# Redesigning a two-helix minibinder against a tetratricopeptide repeat protein

The target is a tetratricopeptide repeat protein from Trueperaceae, possibly one domain of a longer chain. Repeats of this family are pairs of helices that often serve as docking surfaces for other proteins. The binder is a 66-residue minibinder.

Target sequence: MQELLYEAARHYKRGKALFERGDLRGALLAYSEALRDLHAVEPQRMRDVLLAQVYLSRYQVAIKVEPKTAGSDLRQGYAYARTTKEPMLRELAEQLWEALHRQVAGKTR

Starting binder sequence: LDEFFRIFDIALDVFIEMEDERLRRRARRGGGEDEEEDERESRRAQQTFLNLLRALSESYFRARNQ

Modelled complex:
């Protein structure tokens, strides 16, 4: 299914555009479609790179809408980013990981 | 930061454009007659994405470290 990778890339672009317009739920849905397509792709380097990027992107939206579930997306994106050995993705994942831990450390109940 | 998203978007746009062109050509032919060539072109688009992502990322880090 060669078109799944292409479809996932299209869904990611749509999700990013929606996020930039402030449509947070639309962005979550589009990113979720991208992830569904990507998980159906046979394992390969580009698929894993996209998985990392889409999970990290969905995390950035999820912390605003469904914060209780957002941590899973960060962990998944972080794991894929480290295994792809792409410096850009690792840097993004590290920054988001640090931002999450800074926010958690600042919370008191 | 935002530069990471921009570099990723550039590389992904190239992939999408290459795949768009491939799919238009396939649709014009009426379907899967050259399935092997379609697969080769798709893998080439994927490799182009990975090559661009790496090259742009390396260029960015080199400039930042000057």
């Amino acid at each position: 299914m060669q078109e799944l990778l292409y479809e996932a890339a299209r869904h990611y672009k749509r999700g990013k555009a929606l996020f930039e317009r402030g449509d947070l739920r639309g962005a979550l849905l589009a990113y979720s479609e991208a992830l569904r397509d990507l998980h159906a792709v046979e394992p390969q380097r580009m698929r894993d790179v996209l998985l990392a990027q889409v999970y990290l992107s969905r995390y950035q939206v999820a912390i605003k809408v469904e914060p209780k579930t957002a941590g899973s997306d960060l962990r998944q994106g972080y794991a894929y980013a480290r295994t792809t050995k792409e410096p850009m993705l690792r840097e993004l994942a590290e920054q988001l990981w640090e931002a999450l831990h800074r926010q958690v450390a600042g919370k008191t109940r | 930061l935002d530069e990471f998203f921009r570099i990723f978007d550039i590389a992904l746009d190239v992939f999408i454009e290459m795949e768009d062109e491939r799919l238009r050509r396939r649709a014009r032919r009426g379907g899967g007659e050259d399935e092997e060539e379609d697969e080769r072109e798709s893998r080439r688009a994927q490799q182009t994405f990975l090559n661009l992502l790496r090259a742009l990322s390396e260029s960015y880090f080199r400039a930042r470290n000057q």

## The site and the starting interface

Every structure described here is a model, and whether a substitution helps, hurts or changes nothing was also judged by computation, not by experiment.

The target's site is mostly helical. One stretch runs from Leu5 to Lys16, with Tyr6, Ala9, Arg10, Tyr12 and Lys13 between them. A second holds Arg45, Met46, Val49, Leu50 and Gln53, and a third holds Pro87, Met88, Leu89, Glu91, Leu92 and Gln95. Glu3, Gln44 and Glu86 lie in loops. The surface is therefore greasy in the middle, with charges of both signs around it.

The binder meets it with two helices. On helix 1, Phe8 sits against the target's Tyr12, Leu50 and Gln53, and Phe15 against Leu5, Tyr6, Ala9 and Met46. Asp9 and Asp13 form salt bridges with Lys16 and Lys13, and Arg26 pairs with Glu3. On helix 2, Phe49 and Leu50 cover the target's Met46, while Tyr60 and Phe61 reach Met88.

## Ile16Asn and Leu23Lys

This variant changes two helix 1 residues, Ile16Asn and Leu23Lys, and scores below the starting design, which stays the reference. Ile16 rests on the target's Ala9 and Lys13; Asn16 touches Tyr6 instead. Lys23 keeps Leu23's contact with Tyr6 and adds a salt bridge with Glu3. Phe15 also loses Tyr6 and Ala9. A likely reason is that the new charge pair does not repay the lost nonpolar contact, though the two substitutions cannot be separated.

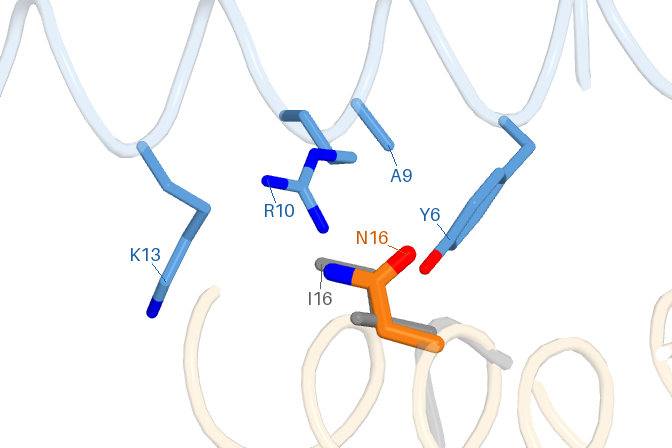
Close-up of Ile16Asn, old side chain gray and new one orange, with the target's Tyr6, Ala9, Arg10 and Lys13 in blue. The close-ups each come from a single predicted structure, whose polar contacts are dashed; a bond that most other predictions lack is treated as absent in the text.

## Ile7Val, Phe15Tyr and Gln46Arg

Ile7Val and Phe15Tyr on helix 1 join Gln46Arg on helix 2. The variant scores level with the starting design, which is kept. Val7 loses Ile7's contact with the target's Met88. Tyr15 gives up Leu5 but stays on Tyr6, Ala9 and Met46, and its side chain hydrogen-bonds to the backbone of Tyr6. Arg46 retains everything Gln46 had: Leu5, Met46 and a hydrogen bond to Gln44. Tyr15 probably holds its place because it is still a large aromatic.

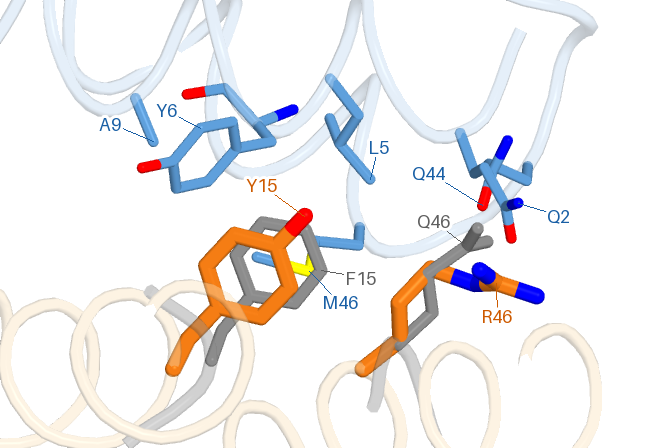
Close-up of Phe15Tyr and Gln46Arg, with the target's Gln2, Leu5, Tyr6, Ala9, Gln44 and Met46.

## Asp20Glu

Here the only substitution is Asp20Glu, on helix 1, and its predicted effect is neutral; the starting design remains the reference. Asp20 hydrogen-bonds to the target's Tyr6 and packs against it. Glu20 does the same and adds a salt bridge with Arg10. The longer acid keeps the charge and the hydrogen bond, which may be why nothing is lost, but the extra salt bridge brings no predicted gain.

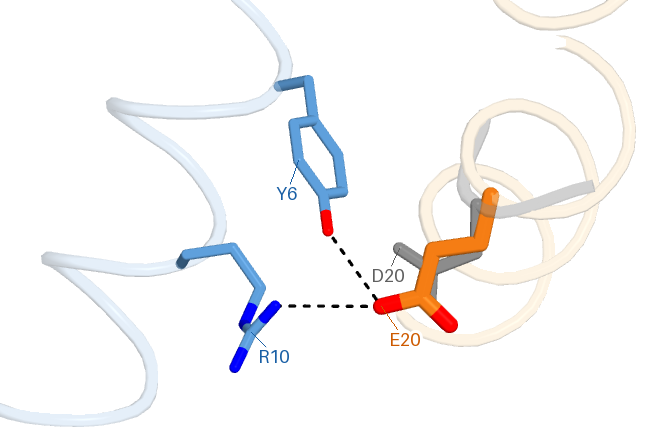
Close-up of Asp20Glu, with the target's Tyr6 and Arg10.

## Phe8Tyr and Glu19His

Two helix 1 positions change, Phe8Tyr and Glu19His, and the pair is predicted to impair binding, so the starting design stands. Phe8 lies on the target's Tyr12, Leu50 and Gln53. Tyr8 keeps Gln53, picks up Leu89 and leaves Tyr12 and Leu50. His19 still touches Tyr6 and gains a hydrogen bond to Glu3. The added hydroxyl may sit poorly in the nonpolar place Phe8 filled, although Glu19His could share the blame.

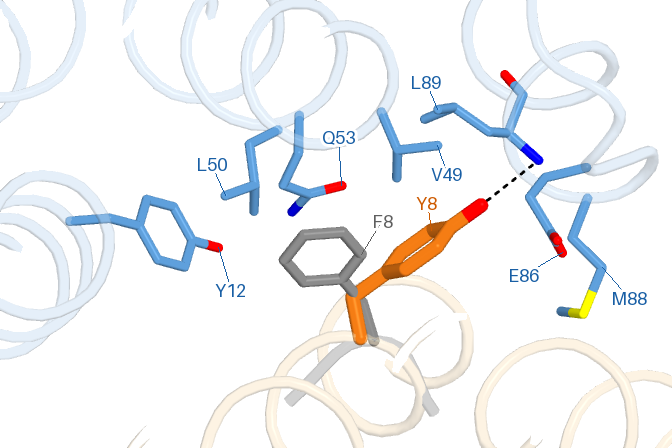
Close-up of Phe8Tyr, with the target's Tyr12, Val49, Leu50, Gln53, Glu86, Met88 and Leu89.

## Leu1Val

Leu1Val alters the loop at the start of the binder. It scores about the same as the starting design, which is carried on. Leu1 only grazes the target's Gln95, whereas Val1 rests on Leu92. Both are nonpolar side chains at the margin of the interface, so a small effect is unsurprising.

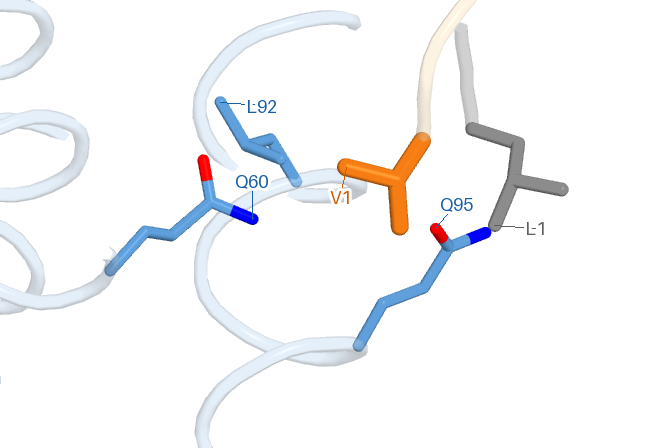
Close-up of Leu1Val, with the target's Gln60, Leu92 and Gln95.

## Asp20Met, Gln46Leu and Tyr60Phe

Asp20Met on helix 1 is combined with Gln46Leu and Tyr60Phe on helix 2. The variant scores far below the starting design and is dropped. Met20 still touches the target's Tyr6 but cannot make Asp20's hydrogen bond. Leu46 stays on Met46 and reaches Gln2, losing Leu5 and the hydrogen bond to Gln44. Phe60 has no lasting contact where Tyr60 had met Met88. The loss of polar partners is a plausible cause, but no single substitution can be held responsible.

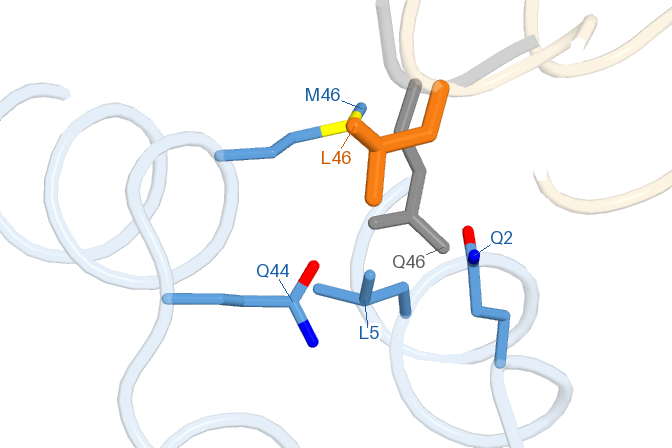
Close-up of Gln46Leu, with the target's Gln2, Leu5, Gln44 and Met46.

## Phe5Val, Leu12Val and Ser42His

Phe5Val and Leu12Val trim helix 1, and Ser42His enlarges a residue on helix 2. Together they are predicted to improve binding, and this variant becomes the best design so far. Phe5 covers the target's Lys16, Gln53, Gln60 and Leu92, while Val5 only brushes Lys16. Val12 keeps Tyr12 and Lys13 but not Ala9. His42 settles on Leu5, where Ser42 merely grazed Gln2. Elsewhere, Asp9 gains a hydrogen bond to Tyr12 and Phe8 gains Val49. The smaller side chains may let their neighbors fit better; which substitution matters most is unknown.

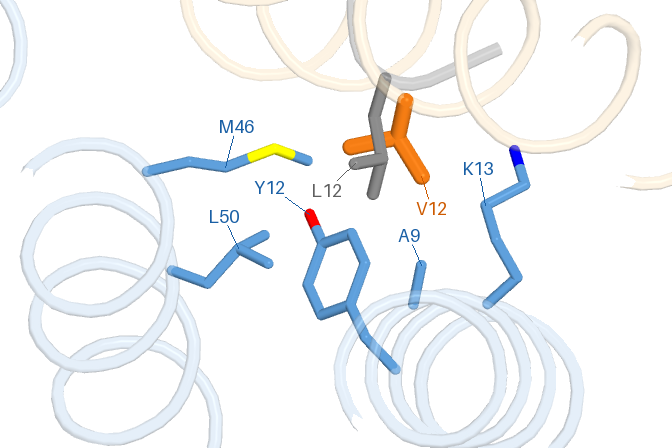
Close-up of Leu12Val, with the target's Ala9, Tyr12, Lys13, Met46 and Leu50.

## Gln46His

Gln46His, tried alone on the new reference, scores below it and is not kept. Gln46 and His46 show the same partners on the target: Leu5, Met46 and a hydrogen bond to Gln44. The contacts therefore do not explain the predicted loss.

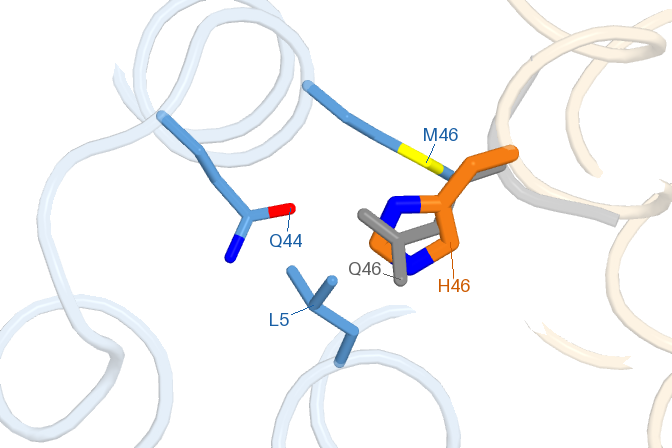
Close-up of Gln46His, with the target's Leu5, Gln44 and Met46.

## Asp20Glu and Phe49Tyr

Asp20Glu returns, now with Phe49Tyr on helix 2, and the result is on a par with the best design so far, which is retained. Glu20 again keeps Tyr6 and adds a salt bridge with the target's Arg10. Tyr49 stays on the target's Met46 and Val49, adds Leu50 and hydrogen-bonds to Gln53. Its aromatic ring probably preserves what Phe49 provided, while the new polar contacts bring no predicted advantage.

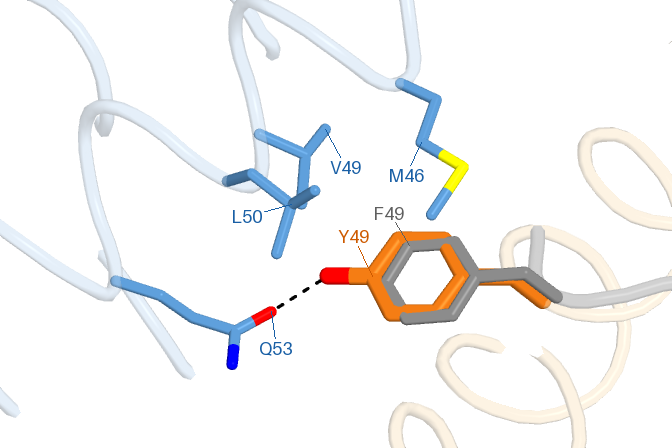
Close-up of Phe49Tyr, with the target's Met46, Val49, Leu50 and Gln53.

## Asp20Asn, Gln46Tyr and Phe61Ala

This variant carries Asp20Asn on helix 1 with Gln46Tyr and Phe61Ala on helix 2. It is predicted to bind worse, and the reference does not change. Asn20 keeps the hydrogen bond and packing with the target's Tyr6. Tyr46 holds Leu5, Met46 and Gln44, and its side chain also hydrogen-bonds to the backbone of Arg45 and Met46. Ala61, by contrast, loses Phe61's contact with Pro87 and Met88. That lost aromatic bulk is the clearest deficit, though the other two substitutions may contribute.

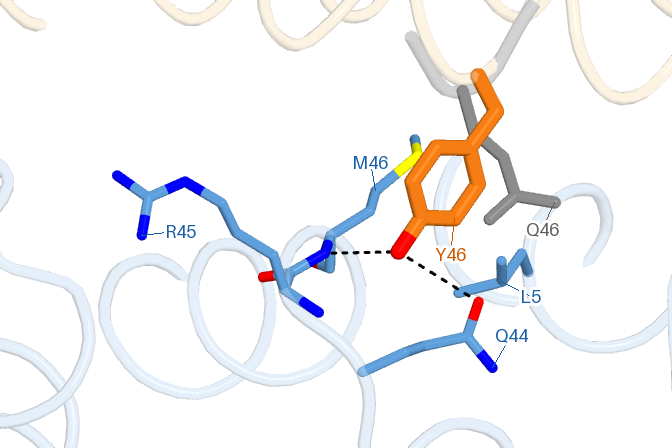
Close-up of Gln46Tyr, with the target's Leu5, Gln44, Arg45 and Met46.

## Gln46Met

Gln46Met is made alone and scores level with the best design so far, which stays in place. Met46 of the binder remains on the target's Leu5 and Met46 but drops the hydrogen bond to Gln44. Its flexible, nonpolar side chain probably makes up for that loss, which suggests the hydrogen bond is not essential.

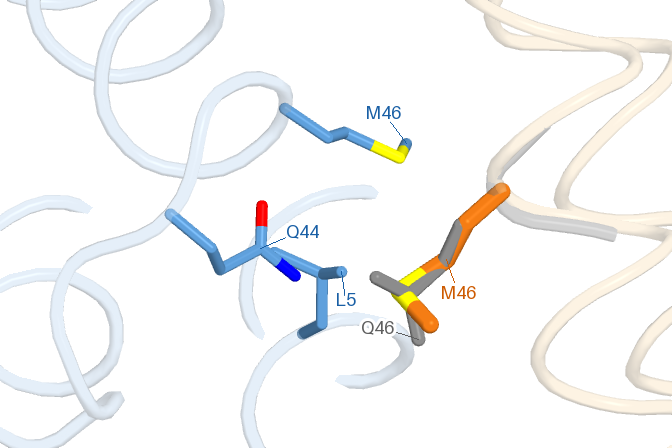
Close-up of Gln46Met, with the target's Leu5, Gln44 and Met46.

## Phe15Leu, Arg22Glu and Phe49Ile

Phe15Leu and Arg22Glu on helix 1 accompany Phe49Ile on helix 2. The predicted effect is strongly negative, and the variant is discarded. Before the change, Phe15 covers the target's Leu5, Tyr6, Ala9 and Met46, Phe49 covers Met46 and Val49, and Arg22 lies near Glu3. Afterward the model cannot place the binder reliably, so no new contacts can be read. Losing two aromatics and reversing a charge beside Glu3 could each contribute.

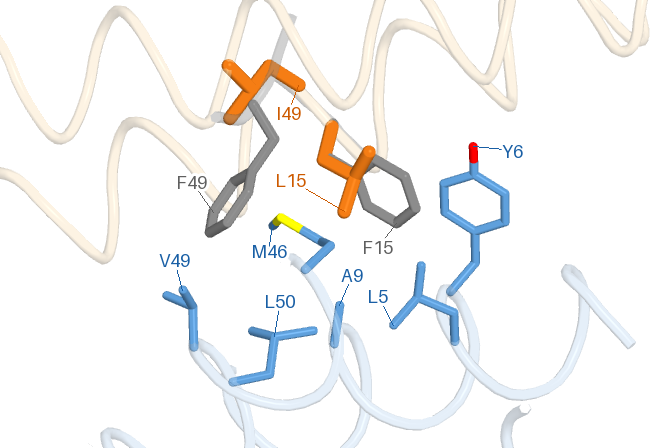
Close-up of Phe15Leu and Phe49Ile, with the target's Leu5, Tyr6, Ala9, Met46, Val49 and Leu50.

## Phe4Gln

The single substitution Phe4Gln, near the start of helix 1, scores above the best design so far and replaces it. Phe4 lies across the target's Gln53, Met88, Leu89 and Leu92. Gln4 keeps only Met88 from that set, but it also packs against Glu91 and hydrogen-bonds to it. Phe8 gains Leu89 as well. The likely benefit is that a polar side chain can satisfy the charged Glu91, which Phe4 could not.

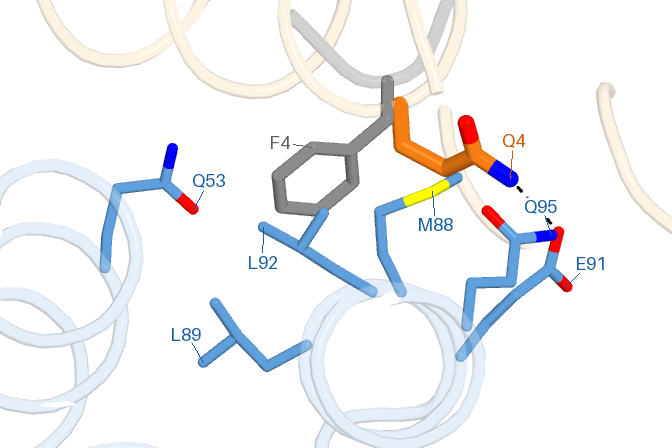
Close-up of Phe4Gln, with the target's Gln53, Met88, Leu89, Glu91, Leu92 and Gln95.

## Phe15Leu and Asp20Gly

Both substitutions, Phe15Leu and Asp20Gly, fall on helix 1, and they are predicted to impair binding severely; the Gln4 design remains the reference. Leu15 holds on to the target's Met46 but loses Leu5, Tyr6 and Ala9. Gly20 has no side chain to hydrogen-bond with Tyr6 and scarcely reaches it. Contacts with Leu5 from His42 and Gln46 vanish too, as does the Arg22 salt bridge with Glu3. Lost size at 15 and lost polarity at 20 both fit the result.

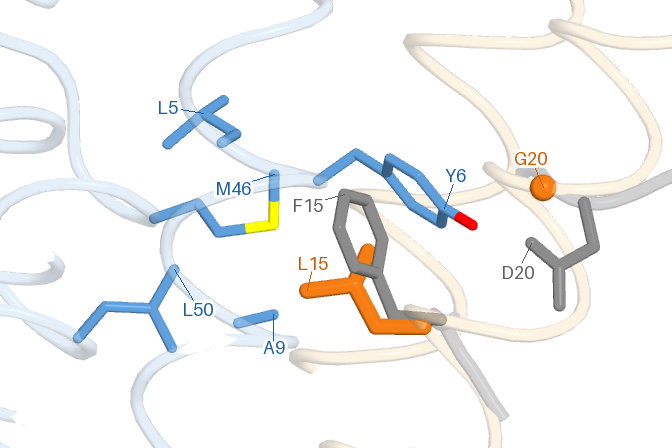
Close-up of Phe15Leu and Asp20Gly, with the target's Leu5, Tyr6, Ala9, Met46 and Leu50.

## Leu1Pro and Leu53Tyr

Leu1Pro in the opening loop is paired with Leu53Tyr on helix 2. The variant is predicted to bind better and becomes the best design so far. Pro1 only skims the target's Leu92 and Gln95, on which Leu1 had rested. Leu53 touches Glu86 alone, whereas Tyr53 spreads over Val49, Glu86, Met88 and Leu89. The larger aromatic surface is the more visible gain, but the pair was not tested separately.

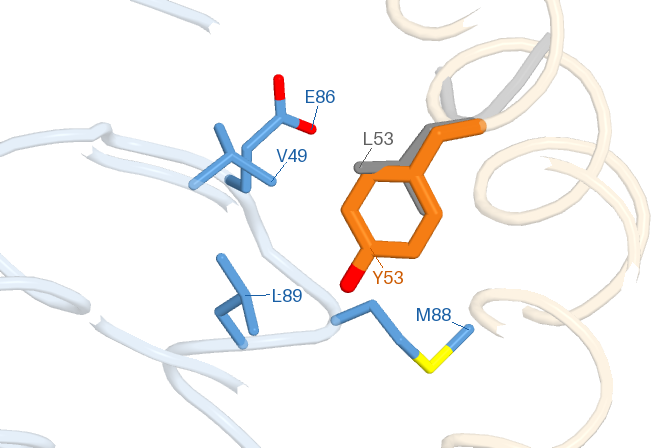
Close-up of Leu53Tyr, with the target's Val49, Glu86, Met88 and Leu89.

## Arg64Lys

Arg64Lys, toward the end of helix 2, leaves the predicted score essentially unchanged, and Arg64 is kept. Either residue forms a salt bridge with the target's Glu91. Positive charge is probably what counts here, not the particular group that carries it.

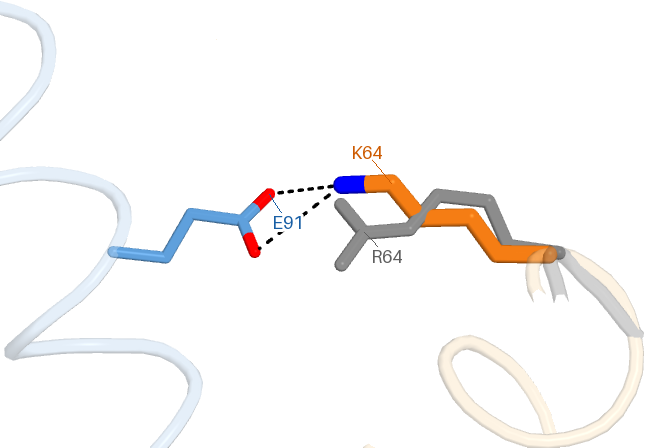
Close-up of Arg64Lys, with the target's Glu91.

## Leu23Glu, Ser57Lys and Tyr60Phe

Leu23Glu on helix 1 is joined by Ser57Lys and Tyr60Phe on helix 2. This variant scores far below the best design so far, which is unchanged. Leu23 packs against the target's Glu3 and Tyr6, while Glu23 barely meets Tyr6. Lys57 keeps Met88 and adds Pro87, and Phe60 keeps Met88. The new negative charge near Glu3 is a plausible source of trouble, but the three substitutions were not separated.

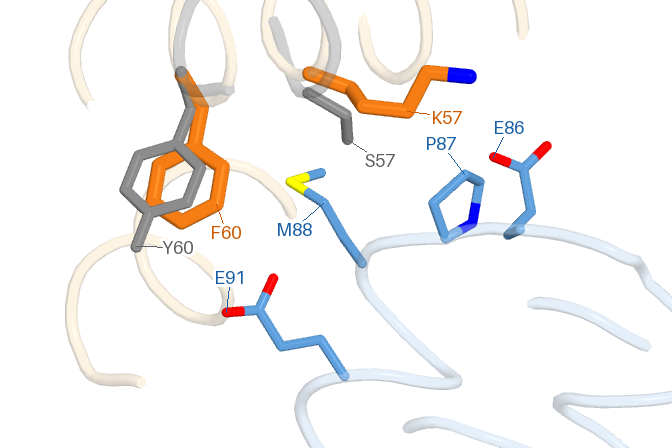
Close-up of Ser57Lys and Tyr60Phe, with the target's Glu86, Pro87, Met88 and Glu91.

## Phe8Lys and Arg26Phe

Phe8Lys and Arg26Phe exchange a greasy and a charged residue on helix 1. The variant is predicted to bind far worse, and the reference holds. Phe8 covers the target's Tyr12, Leu50 and Gln53, and Arg26 forms a salt bridge with Glu3; neither replacement keeps a steady contact. The whole binder shifts in the model, and Arg22 loses Glu3 too. A charged side chain is a poor substitute for Phe8 on a largely nonpolar patch, though Arg26Phe may add to the damage.

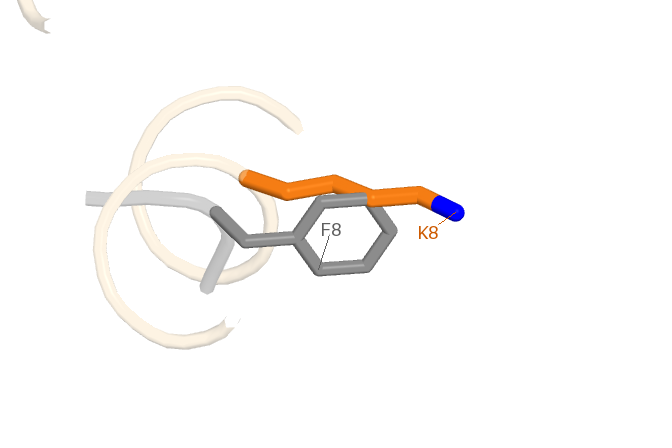
Close-up of Phe8Lys, with the old binder laid onto the new pose; no target residue is close enough to be drawn.

## The final design

The best design overall is the one carrying Leu1Pro, Phe4Gln, Phe5Val, Leu12Val, Ser42His and Leu53Tyr. It is predicted to bind far better than the starting design.

Final binder sequence: PDEQVRIFDIAVDVFIEMEDERLRRRARRGGGEDEEEDEREHRRAQQTFLNLYRALSESYFRARNQ

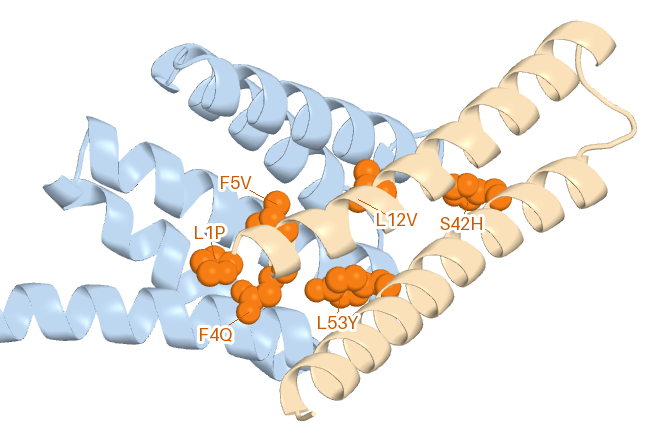
The whole final complex, target pale blue and binder pale orange, with the side chains that differ from the start shown as orange spheres.

## What this target wants from a binder

The predictions favor aromatic side chains at the binder's core. Phe15 covers the target's Leu5, Tyr6, Ala9 and Met46; Tyr is tolerated there, while both variants with Leu fare far worse, always alongside other changes. Phe49 follows a similar pattern, with Tyr tolerated and Ile part of a failed combination. Position 8 looks stricter: Phe is favored, and the variants with Tyr and Lys both lose ground. Tyr53 belongs to an improved pair and reaches Val49, Glu86, Met88 and Leu89. Phe61 also appears worth keeping over Pro87 and Met88.

Bulk is not favored everywhere. Val at positions 5 and 12 came in with a gain, shared with His42, and Gln4 alone improves on Phe by meeting Glu91.

Around the core, charge should complement the target. The models pair acids at 9 and 13 with Lys16 and Lys13, and basic residues at 22 and 26 with Glu3. At 64, Arg and Lys serve equally well opposite Glu91. Position 20 favors an acid that hydrogen-bonds to Tyr6: Asp and Glu are equivalent, while Met, Asn and Gly appear only in losing combinations.

Position 46 calls for caution. Gln and Met score alike, Arg is tolerated in combination, and His is worse despite unchanged contacts, so a hydrogen bond to Gln44 is neither necessary nor sufficient.

What to avoid, on these predictions, is shrinking Phe15, putting charge at position 8, or placing an acid near Glu3. The last two rest on combined substitutions and would be worth testing one at a time.